Biochemist: An arginine on one helix of this site sits near an aspartate and a patch of valines and leucines. The target is the phosphocarrier protein HPr from Planctomycetota, and the binder is a nanobody, with both chains numbered sequentially.

Target: MDKSATRRVVVSRPTGLHARPCVAVATMARRFRSKIKVRCHRQTVDASDVLQLLTLGAGQGTELVLLADGPDAEEALDALEQLFANDFVLPETFGKSAGGE

Starting nanobody: QVQLVESGGGSVQAGGSLRLSCAASGNTSRLSRMGWFRQGPGKEREGVASINRRDGSTYYTDSVKGRFTISQDNAKNTIYLQMNSLKPEDTAMYFCAGEVPALGGRDGGVSIIYWGRGTQVTVSS

Backbone model:
Amino acid sequence: MDKSATRRVVVSRPTGLHARPCVAVATMARRFRSKIKVRCHRQTVDASDVLQLLTLGAGQGTELVLLADGPDAEEALDALEQLFANDFVLPETFGKSAGGE
Amino acid sequence: QVQLVESGGGSVQAGGSLRLSCAASGNTSRLSRMGWFRQGPGKEREGVASINRRDGSTYYTDSVKGRFTISQDNAKNTIYLQMNSLKPEDTAMYFCAGEVPALGGRDGGVSIIYWGRGTQVTVSS
């Protein structure tokens, strides 16, 4: 049973959504079954595609809308929202469960 | 390791066309996505176009839609950027980028992005 979810996040890094944040976002998005997109103004990109994310060129203070469709949509956006809040530091996957928390 | 080498840059007049190539070499079997970025004089690097090498899907920034076309030849590990109706604001150093995703899928590490050295495109009015 597929679900739809949306979340608003803000790019807080002074350097914006450059390569490291984009890699982190794509890496996190790939952990979920849901299809996840990122909207910036009128552009919408695939959150699992690092090069598309880089194309957004979102600067500090830019509000983005995260959109997810799939069986784990809410869990996916919870994880992504936390990623934006935690300076794009990916949670440790080794020795602990990454998908649940 | 992956190396990316761009070619095809040069000088043209506004309205002209150029075709850029980016050849990938090294351990390219896991090179999943490739694309083009550019940096104009006094500007930050911006995305232009990208392609998913597995399913062929493409993405373009709005400023180049309808004028630029990204394509691939997977047998040659090469992507292309056909640039038509060039404008002076397209003047920039054009860089090829490629992504090698981390192993392990859902629980894996992080991707690596490789960059080429760039090729200059200059469009005069």

How do they meet?

Structural biologist: Every structure and outcome here is a prediction, with nothing measured. That arginine, the target's R30, pairs with the binder's E99 and hydrogen-bonds to S111, both in CDR3. The binder's F37 and S50 rest on target L51, R33 pairs with target D49, and Y59 lies against the target's strand at Q43 and V45.

Biochemist: What does D107Y/G109E do in CDR3?

Structural biologist: It is predicted to be tolerated, without gain, so the start remains the working design. D107 grazed target T93, whereas Y107 lies against K96. Position 109 only brushes target T27 either way.

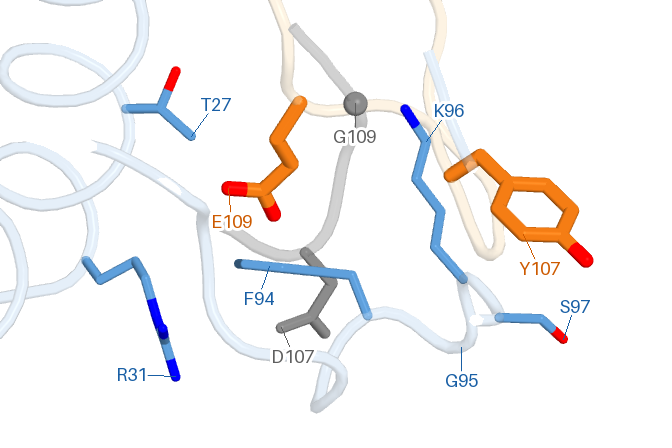
D107Y/G109E near target T27 and K96, with the old binder overlaid on the new pose, old side chains gray, new ones orange and target residues blue. In every panel, a dashed line is a polar contact in that particular model; a bond that most other predictions lack is treated as absent in the text.

Biochemist: And S50H/E99Y, in CDR2 and CDR3?

Structural biologist: That mutant is predicted to bind worse and is dropped. S50 touched target L51, while E99 paired with R30 and touched V50. Now the pose changes, with both rings against target F94 and Y99 also against P91. Losing the charge pair may contribute.

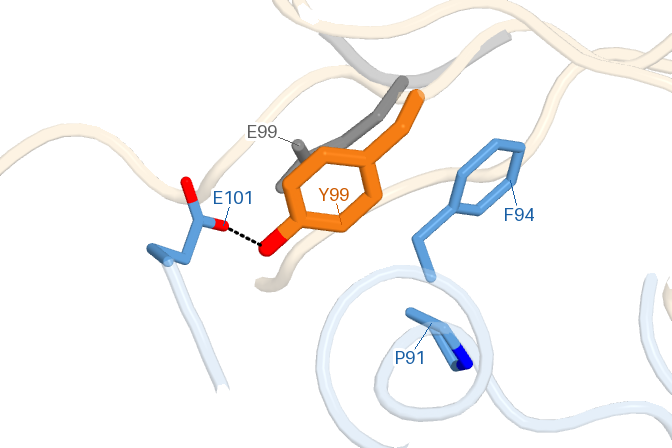
E99Y near target P91 and F94, with the old binder overlaid on the new pose.

Biochemist: What about R33K in CDR1, with S50T?

Structural biologist: R33K/S50T is computed to be favorable and becomes the working design. K33 still touches target D49 and sits near the like-charged R30, but lacks arginine's salt bridge and L51 contact. T50 stays on target L51, and framework F37 gains target T55. Threonine's extra methyl may suit the leucine, though neither mutation is isolated.

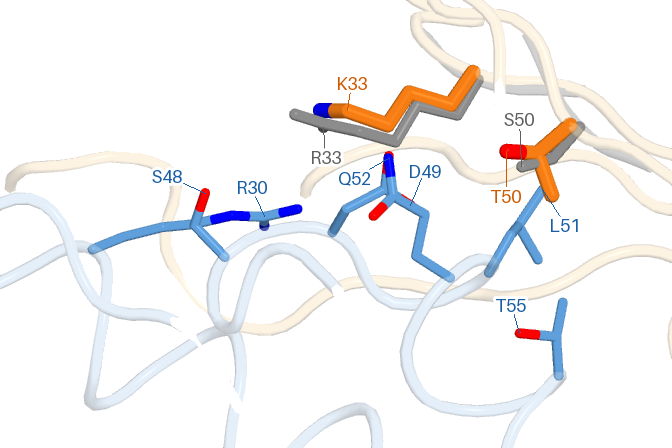
R33K/S50T beside target R30, D49 and L51.

Biochemist: Y59R/D107P, in CDR2 and CDR3?

Structural biologist: It is inferior by the score, so it is left behind. Y59 hydrogen-bonded to target Q43 and covered V45, Q52 and T55. R59 keeps V45 and Q52 and bonds to the T44 backbone, but loses Q43 and T55. K33 gains a salt bridge to target D49, while position 107 makes no lasting contact before or after.

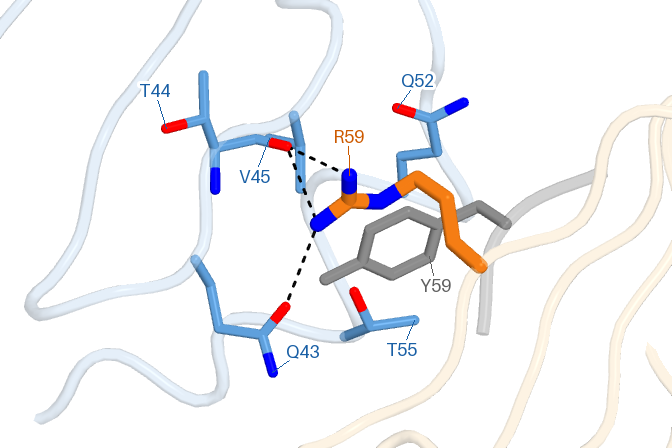
Y59R among target Q43, T44, V45, Q52 and T55.

Biochemist: How does D107N/V110N/I112T fare in CDR3?

Structural biologist: It is computed to be neutral, and the working design stands. V110 lay against target V23 and F94, whereas N110 only skims V23, so that hydrophobic contact looks dispensable. Positions 107 and 112 have no stable partner in either version.

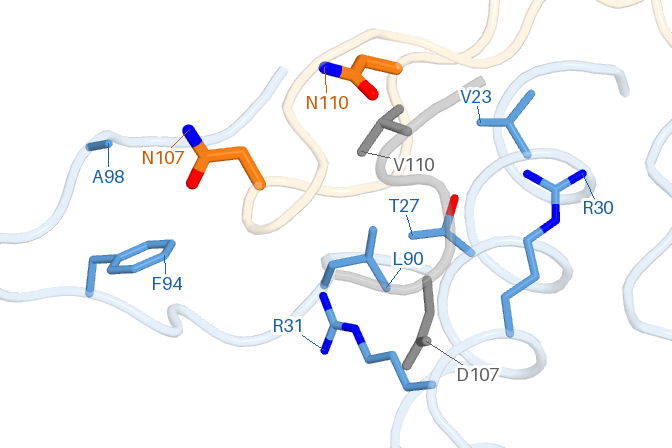
V110N and D107N near target V23, T27 and F94.

Biochemist: And D107E/I113D, in the same loop?

Structural biologist: That is predicted to be severely damaging and is discarded. No reliable pose emerges. D107 had no regular partner, but I113 sat on target V23 and V50, where burying a carboxylate would probably be costly.

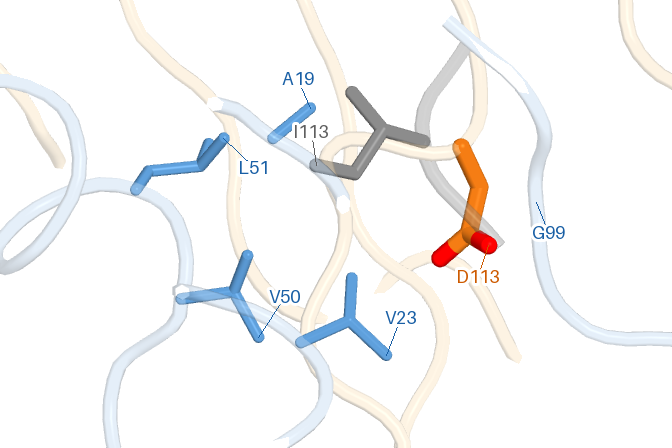
I113D near target V23 and V50, with the mutant overlaid on the earlier pose.

Biochemist: What happens with Y59R/D107S?

Structural biologist: It is predicted to bind worse and is not kept. R59 touches target V45 and Q52 and bonds to T55, but tyrosine's bond to Q43 is gone. Position 107 stays free, and K33 pairs with target D49, away from R30. With two such setbacks, arginine seems a poor substitute for the ring at 59.

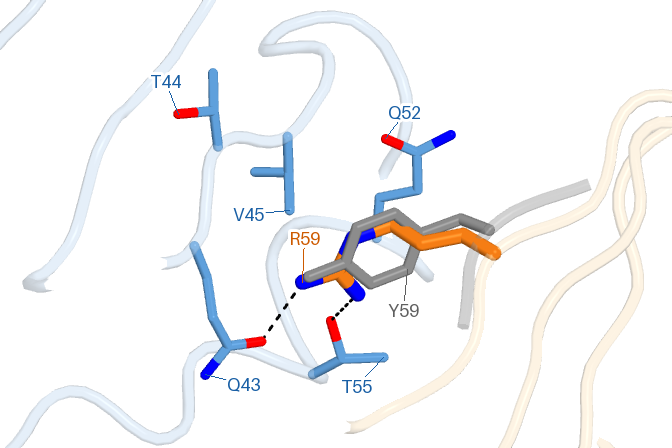
Y59R beside target Q43, V45, Q52 and T55.

Biochemist: P101L/D107Y, both in CDR3?

Structural biologist: This mutant is superior by the score and takes over as the working design. Neither old residue had a lasting contact. Now L101 brushes target R30, and Y107 lies on T27 and L90. S111 adds target V23 and K33 no longer crowds R30, though E99 nears the like-charged D49. D107Y brought no gain alongside G109E, so tyrosine cannot simply take the credit.

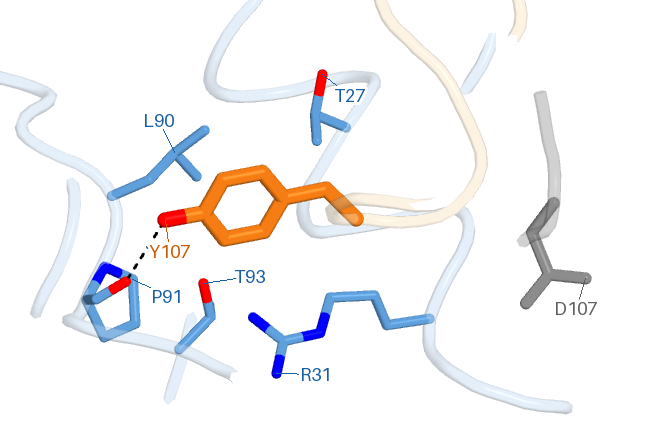
D107Y near target T27 and L90, with the old binder overlaid on the new pose.

Biochemist: What of Y107M/S111V in that loop?

Structural biologist: It is computed to be strongly unfavorable and is set aside. M107 gives up target T27 and L90 and just grazes R31. S111 touched target V23 and hydrogen-bonded to R30, whereas V111 has no hydroxyl and rests on V50. K33 also returns close to target R30. Either mutation could be responsible.

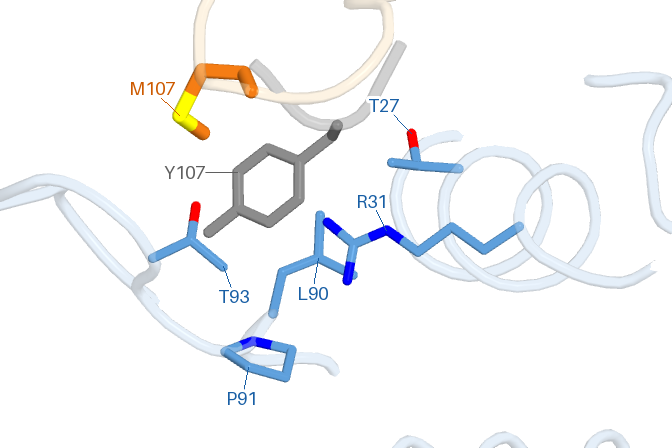
Y107M near target T27, R31 and L90.

Biochemist: And L103P/I113N, also in CDR3?

Structural biologist: The mutant is predicted to bind much worse, so the working design stays. I113 sat against target V50, but N113 only skims A19, V23 and V50, and S111 loses its bond to R30. An amide probably suits this nonpolar patch poorly. Position 103 has no stable contact either way, though proline could reshape the loop.

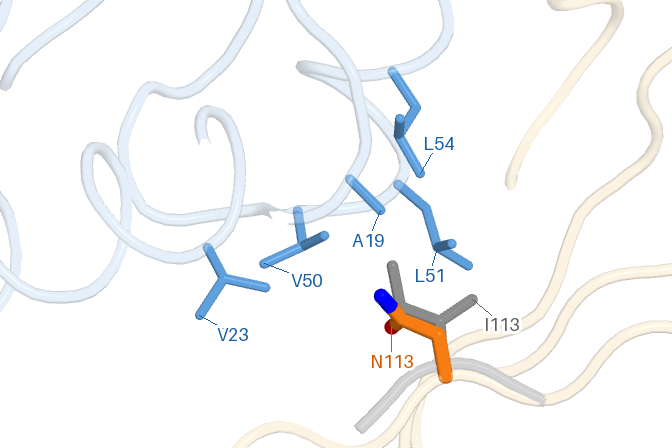
I113N facing target A19, V23 and V50.

Biochemist: What about replacing two CDR3 glycines, with G105D/G109L?

Structural biologist: That is predicted to be tolerated but no better, and is not adopted. Position 105 remains without a partner, and L109 brushes target T27 and R30 as glycine did. Both appear peripheral.

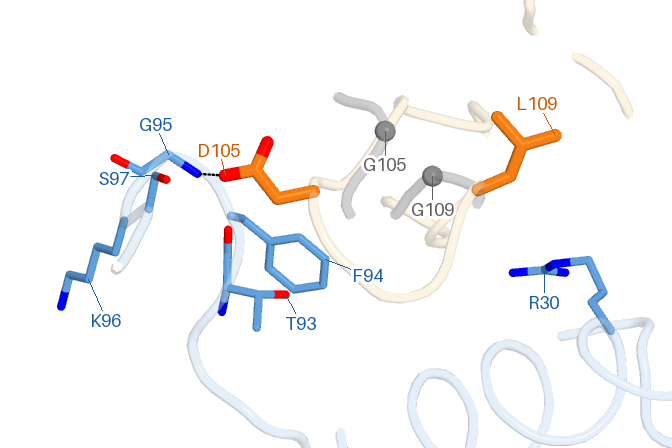
G109L and G105D near target R30 and the stretch from T93 to S97.

Biochemist: T50M/S111Y, in CDR2 and CDR3?

Structural biologist: It is far inferior by the score and goes no further. M50 keeps target L51 and adds T55, which F37 loses. Y111 spreads over target A26, T27, R30 and V50 and bonds to the S48 backbone. Yet serine's hydrogen bond and E99's salt bridge to R30 both disappear. The added bulk may disrupt pairings worth more than the new contacts.

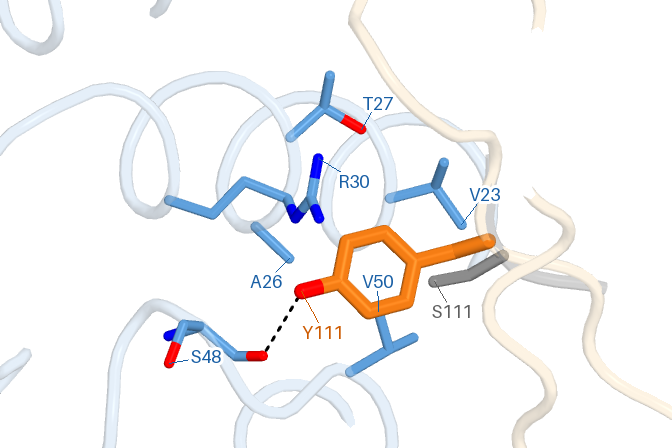
S111Y among target A26, T27, R30, S48 and V50.

Biochemist: How about E99L/R106L/Y107D in CDR3?

Structural biologist: It is computed to be unfavorable and is dropped. L99 still touches target V50 and L51 but cannot pair with R30. D107 trades target T27 and L90 for a salt bridge with R31, and position 106 shifts from grazing F94 to grazing T93 and K96. The lost R30 pairing is a plausible cause, though not isolated.

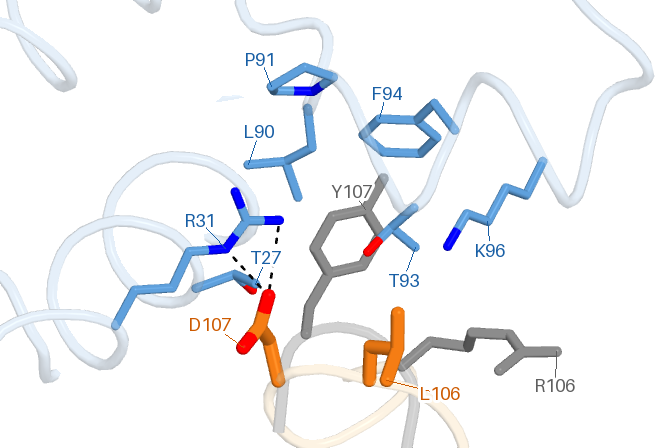
Y107D and R106L near target R31, T93 and K96.

Biochemist: And Y107D/G109N?

Structural biologist: It comes out level by the score, leaving the working design unchanged. D107 only lightly touches target T27, R31, P91 and T93, while N109 brushes T27 and R30 like glycine. So tyrosine's contact with T27 and L90 seems optional, which points suspicion at the other mutations in the unfavorable mutants that removed it.

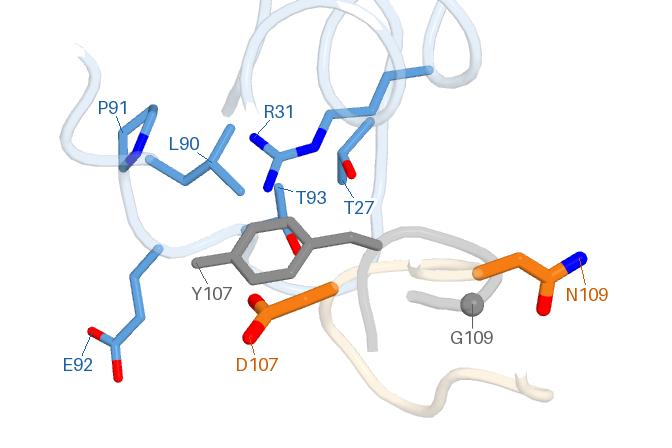
Y107D/G109N near target T27, R31, P91 and T93.

Biochemist: What does G35R/G98Y do, in CDR1 and CDR3?

Structural biologist: It is predicted to be highly damaging and is discarded. Both glycines lay just at the edge of target L51, and the mutant has no trustworthy pose. Large side chains may fill the space that leucine needs, or disturb the nanobody itself.

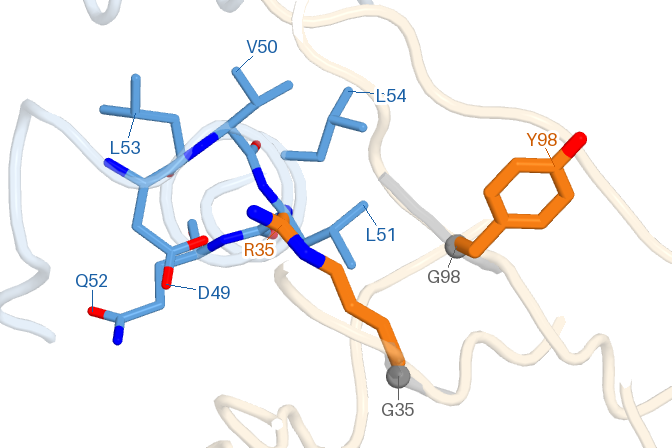
G35R/G98Y near target V50, L51 and L54, with the mutant overlaid on the earlier pose.

Biochemist: K33R/T50S/I113N, across all three CDRs?

Structural biologist: Predicted binding is much worse, and it is not kept. K33, T50 and I113 touched target D49, L51 and V50 respectively, but the mutant cannot be placed with confidence. The first two mutations restore starting residues, which did support a pose, so I113N is the likelier cause.

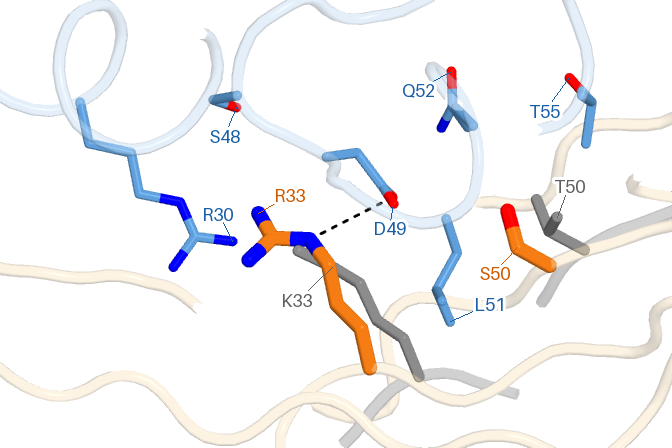
K33R/T50S near target R30, D49 and L51.

Biochemist: What about K33A in CDR1, with N52K/Y59H in CDR2?

Structural biologist: K33A/N52K/Y59H is predicted to be advantageous and becomes the working design. A33 leaves target D49 and just grazes L51. N52 had no stable contact, but K52 forms salt bridges with both target D46 and D49. H59 keeps tyrosine's contacts with target V45, Q52 and T55 and adds hydrogen bonds to Q43 and T55. In the framework, D62 pairs with target R42 and W115 reaches L54, while F37 loses L51. The positive charge looks better placed at 52, but the three mutations share the credit.

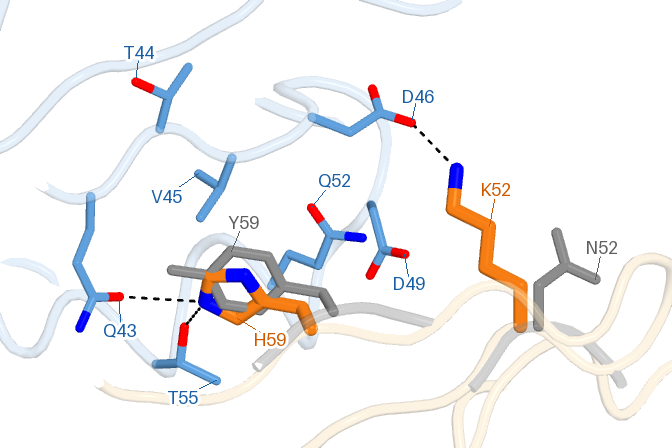
Y59H and N52K beside target Q43, D46, D49 and T55.

Biochemist: And T50S/S111E?

Structural biologist: That is computed to be very unfavorable, so the working design holds. S50 still touches target L51. E111 might seem a natural partner for target R30, but it makes no lasting contact, losing serine's bond to R30 and its contacts with V23 and V50. H59 also loses target Q43. Serine's small size probably matters at 111.

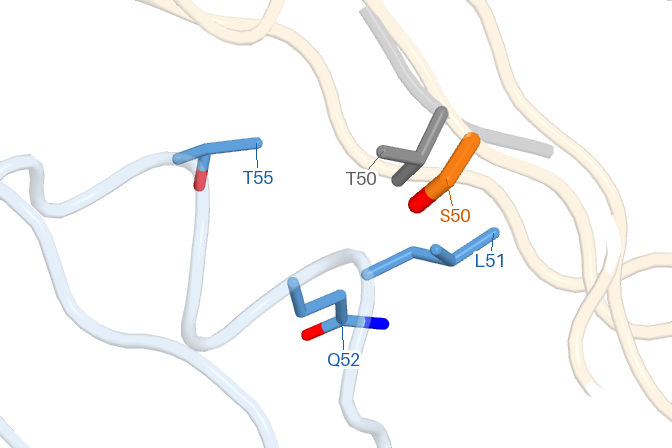
T50S beside target L51, Q52 and T55.

Biochemist: Which design is best overall?

Structural biologist: The one carrying R33A/S50T/N52K/Y59H/P101L/D107Y relative to the start. It is predicted to bind far better than the starting nanobody, with a confidently modelled interface.

Final nanobody: QVQLVESGGGSVQAGGSLRLSCAASGNTSRLSAMGWFRQGPGKEREGVATIKRRDGSTHYTDSVKGRFTISQDNAKNTIYLQMNSLKPEDTAMYFCAGEVLALGGRYGGVSIIYWGRGTQVTVSS

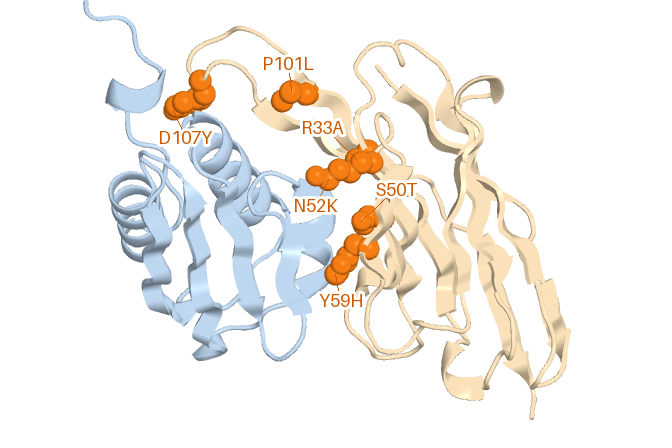
The whole final complex, with the target pale blue, the binder pale orange and side chains that differ from the start as orange spheres.

Biochemist: So what does this target want from a binder?

Structural biologist: The predictions favor an acid at binder position 99 and a small hydroxyl at 111, both engaging target R30, with hydrophobic I113 on A19, V23 and V50. Around target L51, L54 and T55, they favor compact T50, the aromatic F37 and W115, and the room left by glycines 35 and 98. They also favor lysine at 52 for target D46 and D49, a hydrogen-bonding ring at 59 beside Q43 and T55, and D62 opposite R42. Binder positions 105, 107, 109, 110 and 112 look more forgiving.

The changes to avoid are polar residues at 113, larger ones at 111, bulk at 35 and 98, arginine at 59 and loss of the acid at 99. Each came with other mutations, so these remain inferences.